The target was a bacterial MPN domain-containing protein. Its site combined a helical stretch, neighbouring loops and part of a strand, with acidic side chains lying beside a hydrophobic patch.

Target sequence: MQVQEQEPFKLEVVSVRLVKDAPLFSDHKITSPQDAVKVVGDFLCEMDREVVCVINLKSDGTPINCNIVSIGAINQTIAEPRELFKSSILSNAAGMIMVHNHPSGELVPSRQDVLMTHRILELTELMGIRLADHVIVGGDNSQYFSFSEKKLLQYPSFSFTADYNELDFGKTAMVAEKGKAR

The binder was a nanobody, starting from this sequence: QVQLVETGGGLVQPGGSLRLSCTASGFSFSSYKMNWVRQAPGKGLEWLSRIMQIPRYKKYADSVKGRFTISRDNAKNTLYLQMNSLQPDDTAVYFCARSPRRKGDDSLNFDSWGQGTQVTVSS

Structure prediction before any mutation:
């Protein structure tokens, strides 16, 4: 009878790095949902499934980079907090903006969007990386929804509105156009 | 002055391949979505493909999906269209076109066009 010896477990020593893709550009520091939408909105509104962009920021709103985070099932765009925070942690970001699309063009947050936003807001408080906004885009990119503009990102006031049916989403905001004459 | 100049057209046999190039100048090429459009003899314009500012994100018309590949080299300000398995109904003038950064006026979806390059697929 031959006794099988178990090989030792191998521990690879690794380095962790962000790998650059192609750049996006902003003419301004990103201090409003309009600024964020001008950077990623055209791109996101072209997507045929839900995609989340995380824009990483310095404390003064200077953009560091943009990370395109995972596409899941239609009702599970935001997969895991660890996927949303990876680039922010590695970038030493002071803050982050989440921008995601609804392929349907509907800009009102879903119940899942609200629950995930609340969870992310709590985690950003713990991690010291401010959630500056969560913005929803869709359709022809003529309008957006901003949690910040609706005053929905104030802990604990967001906690006071955990009942989805009592949230007031108001009207969506128009995306400002850069020059109409061509 | 914005300029888009297509090259690489020509005569090719059915089943053959061509690679079109579009050299851009007068604007920040990497900041714009870029497109290929064609016009067959006696027909209207047909949109073929778009490449986003992030080059790995691409869209294709059903008529060319799987046969054509759009790409860009932002360092060279150049847009490409690799065309494989060409058939006679691919015969057309091929244009590169620049998308506006945002929704523009209603007269055109694209705010700048090249002069076009002729592709002829014939035995």

Residues are numbered sequentially along each chain. At the start, the binder's CDR2 loop covered target Leu24, Phe43, Met47 and Ile68, while its Lys33, Arg50 and Lys59 paired with target Glu46. All structures and binding effects described here were computed, and none was measured. Each mutant was compared with the reference, the best design up to that point.

## Mutant 1: positions 57 and 102

Changing tyrosine 57 to tryptophan and arginine 102 to tyrosine was predicted to impair binding severely. In CDR2, Tyr57 had rested against target Phe43, Met47 and Ile68, while Arg102 in CDR3 had only grazed the target. The mutant could not be placed reliably, so its contacts were unknown and neither change could be blamed alone. The starting design remained the reference.

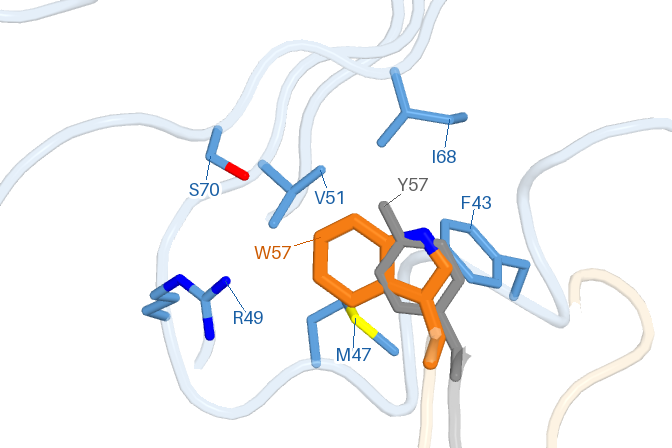
Tyrosine 57 (gray) to tryptophan (orange), with target residues including Phe43, Met47 and Ile68 in blue. Throughout, dashed lines are the polar contacts of just the one model drawn; the text follows the consensus of the predictions, so the two can differ.

## Mutant 2: position 102

Arginine 102 to glycine was predicted to improve binding greatly. The arginine had merely brushed target Asp42, Ala176 and Glu177, whereas the glycine backbone hydrogen-bonded to target Asp42 and Asn141. Binder Lys33 also gained a hydrogen bond to the Asp42 backbone. Removing the side chain probably let CDR3 settle closer, although binder Asp105 now lay near the similarly charged target Glu46. This mutant became the reference.

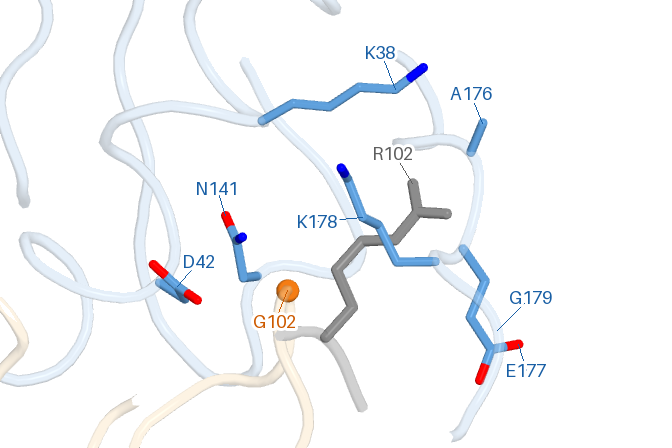
Arginine 102 to glycine, with target Asp42, Asn141, Ala176 and Glu177.

## Mutant 3: positions 53 and 105

Together, glutamine 53 to lysine and aspartate 105 to proline sharply impaired predicted binding. Gln53 in CDR2 had hydrogen-bonded to target Asp42, and Asp105 in CDR3 had lain against target Glu46. No dependable model of the new complex emerged. A lost hydrogen bond or a stiffened loop may have outweighed any relief of charge repulsion, but the effects could not be separated. Neither change was kept.

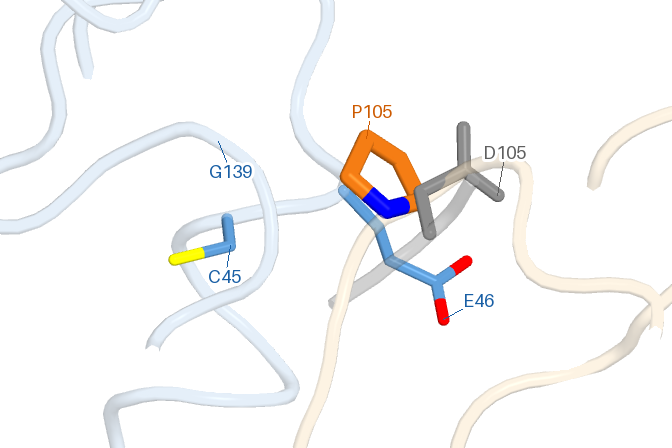
Aspartate 105 to proline, overlaid on the reference pose, with target Cys45, Glu46 and Gly139.

## Mutant 4: positions 31 and 98

Serine 31 to arginine, combined with arginine 98 to lysine, was predicted to improve binding. In CDR1, Ser31 had scarcely reached target Phe25, but Arg31 lay against that ring and formed a salt bridge with target Asp27. Arginine suits such a spot because it carries its charge on a long stem. Position 98 in CDR3 made no lasting target contact in either form, so Arg31 was the likelier contributor, though this pair did not isolate it. Both changes entered the reference.

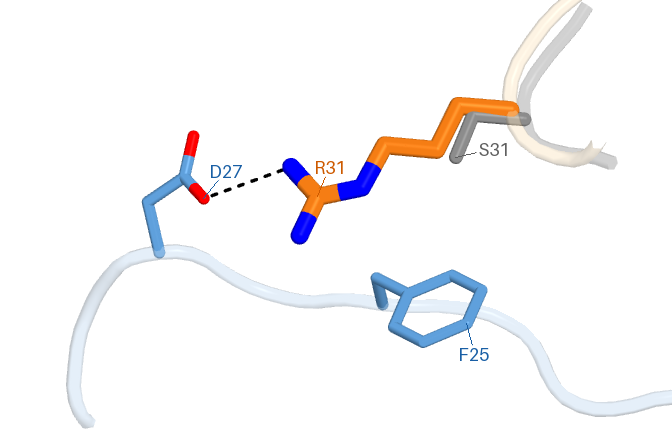
Serine 31 to arginine, with target Phe25 and Asp27.

## Mutant 5: position 104

With glycine 104 changed to valine, predicted binding improved. This CDR3 residue kept its main-chain hydrogen bond to the backbone of target Asp140, and now also nestled among target Asp42, Cys45, Glu46 and Asp140. The small branched side chain apparently filled space that glycine had left empty. Val104 was carried forward.

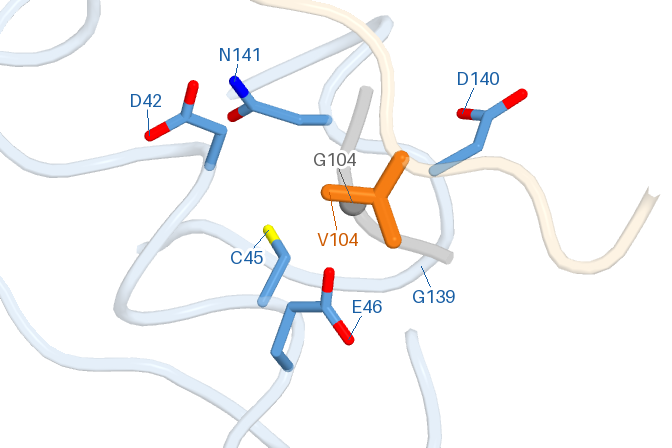
Glycine 104 to valine, with target Asp42, Cys45, Glu46 and Asp140.

## Mutant 6: position 31

Arginine 31 to glycine was predicted to impair binding strongly. The salt bridge to target Asp27 vanished, and contact with target Phe25 became marginal. Farther away, binder Val104 lost its hydrogen bond to target Asp140, and binder Lys59 its packing against target Glu46. This single change suggested that Arg31 helped steady the wider interface, and the reference kept it.

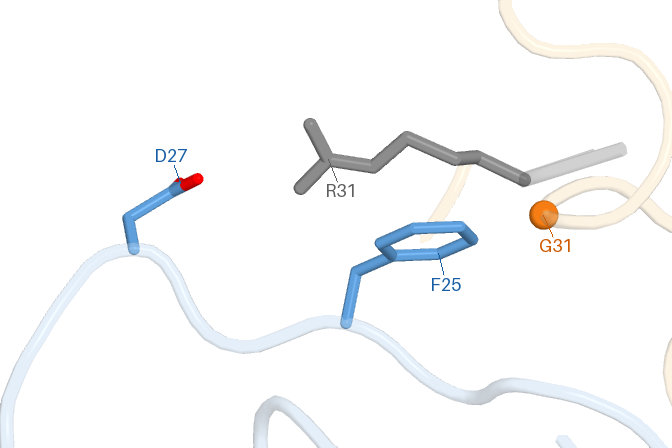
Arginine 31 to glycine, with target Phe25 and Asp27.

## Mutant 7: position 33

Lysine 33 to arginine left predicted binding essentially unchanged. Both CDR1 side chains lay against target Asp42 and Glu46 and formed a salt bridge with the latter. Arginine lacked the hydrogen bond to the Asp42 backbone, but binder Arg101 gained a salt bridge to that residue, perhaps compensating. The reference retained lysine.

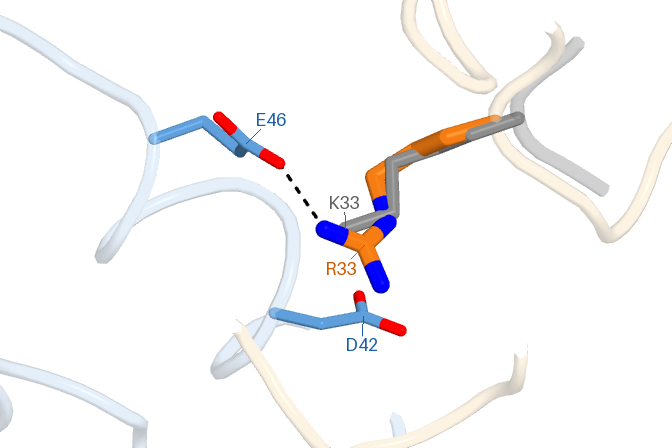
Lysine 33 to arginine, with target Asp42 and Glu46.

## Mutant 8: position 33

Changing lysine 33 to alanine was predicted to impair binding. Short and uncharged, alanine hardly reached target Glu46 and could replace neither the salt bridge there nor the hydrogen bond to target Asp42. The binder shifted, bringing its Gln53 against target Phe43 and Glu46 while its Arg31 left target Phe25 and Asp27. The new contacts may have cushioned the loss, but alanine was not kept.

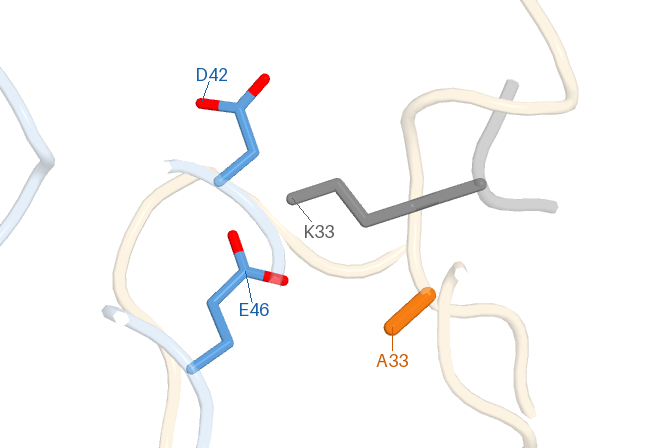
Lysine 33 to alanine, with target Asp42 and Glu46.

## Mutant 9: position 52

Methionine 52 to leucine improved the computed binding. In CDR2, methionine had touched target Phe43, Glu46 and Met47, whereas leucine touched only Phe43 and Glu46. Binder Arg101 gained a salt bridge to target Asp42, and binder Arg50 lost its packing against Glu46. The contacts did not clearly explain the gain, though the less flexible leucine may have fitted the helix better. It joined the reference.

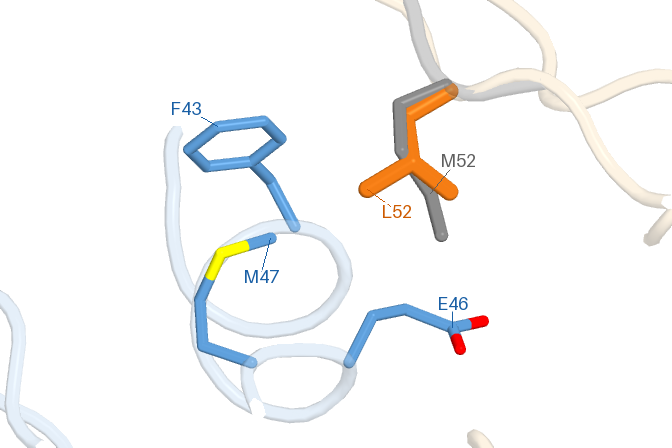
Methionine 52 to leucine, with target Phe43, Glu46 and Met47.

## Mutant 10: position 33

For lysine 33 to asparagine, binding was predicted to be heavily impaired. The neutral amide made only glancing contact with target Glu46, forfeiting the salt bridge and the hydrogen bond to the target's Asp42 backbone. Binder Gln53 and Arg101 also lost their bonds to Asp42, and binder Ile54 left target Ile68. These wider losses may explain the size of the effect. The reference stood.

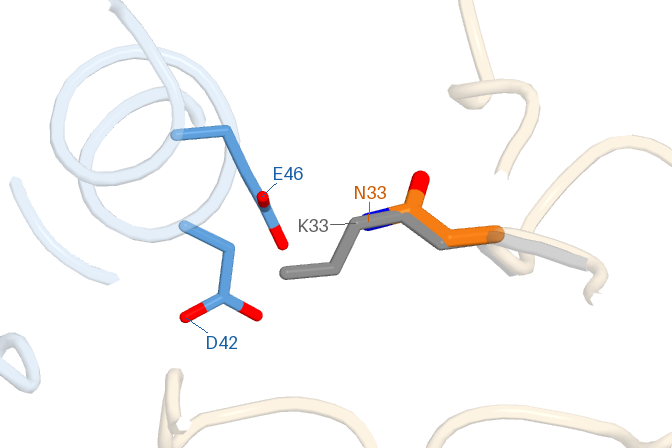
Lysine 33 to asparagine, with target Asp42 and Glu46.

## Mutant 11: position 52

Leucine 52 to tyrosine was predicted to impair binding greatly. The ring lay on target Phe43 and Met47, giving up leucine's contact with Glu46, and the binder moved. Despite new contacts from its Gln53 and Lys59, its Arg31 lost target Phe25 and Asp27, and its Lys33 lost the hydrogen bond to target Asp42. Tyrosine was probably too bulky here, and leucine stayed.

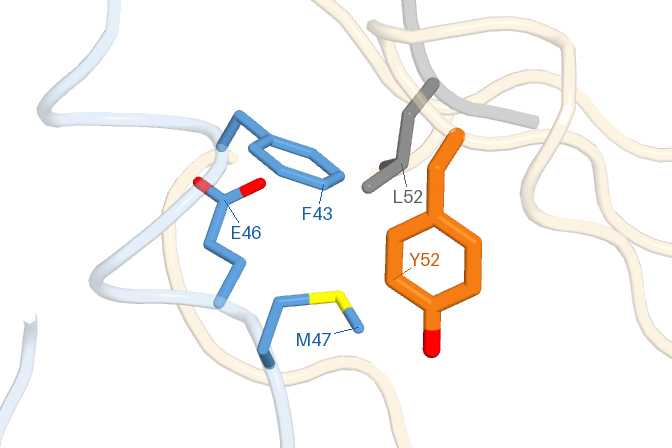
Leucine 52 to tyrosine, with target Phe43, Glu46 and Met47.

## Mutant 12: position 102

Changing glycine 102 to alanine severely impaired modelled binding. The backbone still hydrogen-bonded to target Asn141 but no longer to Asp42. Binder Lys33 and Arg101 lost their hydrogen bonds to the target backbone, and binder Ile54 parted from target Ile68. Since arginine had also fared far worse than glycine, this position seemed to need either minimal bulk or glycine's backbone freedom. Gly102 was retained.

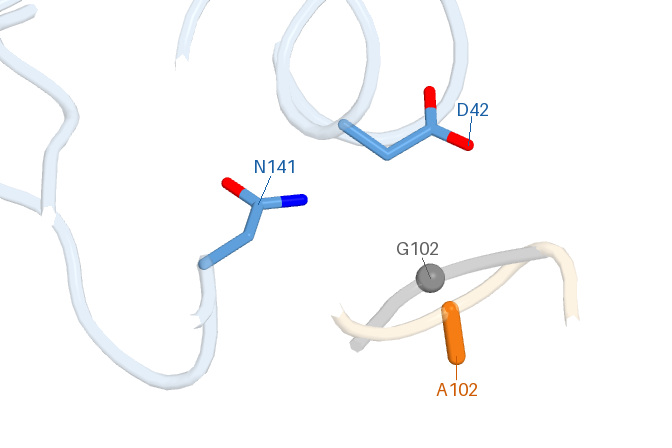
Glycine 102 to alanine, with target Asp42 and Asn141.

## Mutant 13: position 33

Lysine 33 to histidine was predicted to impair binding. Histidine preserved both the hydrogen bond to the target's Asp42 backbone and the packing against target Glu46, but formed no salt bridge. Histidine is mostly uncharged at neutral pH, so this result, alongside the tolerated arginine, pointed to the value of positive charge itself. The reference was unchanged.

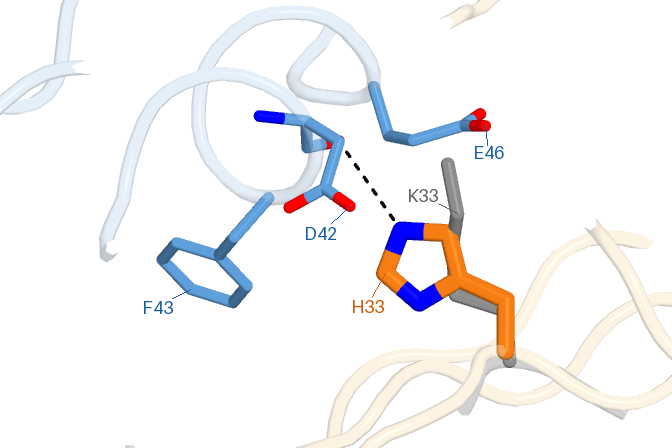
Lysine 33 to histidine, with target Asp42, Phe43 and Glu46.

## Mutant 14: position 54

Isoleucine 54 to proline brought a large predicted impairment of binding. Proline touched the same target residues, Leu24, Phe43 and Ile68. However, binder Tyr57 came away from Phe43, and binder Lys33 lost its hydrogen bond to target Asp42 and its packing against Glu46. Proline's constrained backbone may have distorted CDR2 and displaced its neighbours. Isoleucine was kept.

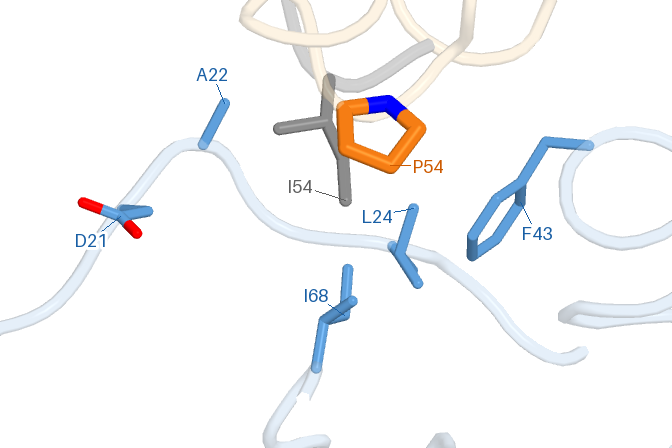
Isoleucine 54 to proline, with target Leu24, Phe43 and Ile68.

## Mutant 15: position 103

Lysine 103 to arginine made no appreciable difference to predicted binding. This CDR3 side chain traded contact with target Asp140 for Ser142, and binder Arg101 gained a hydrogen bond to the backbone of target Val39. Either long, basic residue seemed acceptable, and lysine remained.

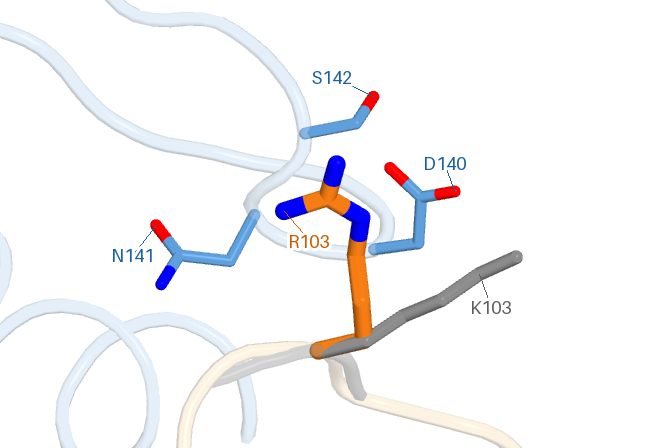
Lysine 103 to arginine, with target Asp140, Asn141 and Ser142.

## What the predictions favored

The best design was mutant 9, carrying Arg31, Leu52, Lys98, Gly102 and Val104. Its interface was modelled with confidence, and it was predicted to bind far better than the start.

Its sequence was: QVQLVETGGGLVQPGGSLRLSCTASGFSFSRYKMNWVRQAPGKGLEWLSRILQIPRYKKYADSVKGRFTISRDNAKNTLYLQMNSLQPDDTAVYFCAKSPRGKVDDSLNFDSWGQGTQVTVSS

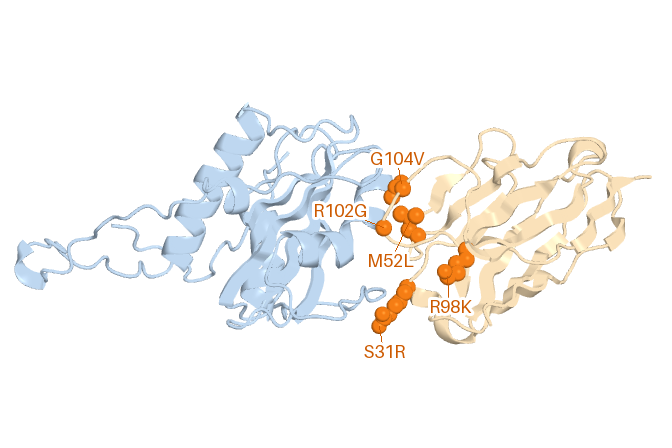
The whole final complex, with the target pale blue, the binder pale orange and the side chains that differ from the start as orange spheres.

The predictions favored long, positive binder side chains facing the target's acids: arginine at 31 for Asp27 and the nearby Phe25, and lysine or arginine at 33 for Glu46. Binder Arg50, Arg56, Lys59 and Arg101 also formed salt bridges, though they were never varied. Over the patch around target Phe43, the preferred design placed aliphatic Leu52 and Ile54 beside Tyr57. In CDR3, it used glycine at 102 for backbone hydrogen bonds to target Asp42 and Asn141, and valine at 104 to pack between the helix and target Asp140.

The predictions disfavored neutral residues at binder position 33, removal of the side chain at 31, a bulky ring at 52, proline at 54, and even a methyl group at 102.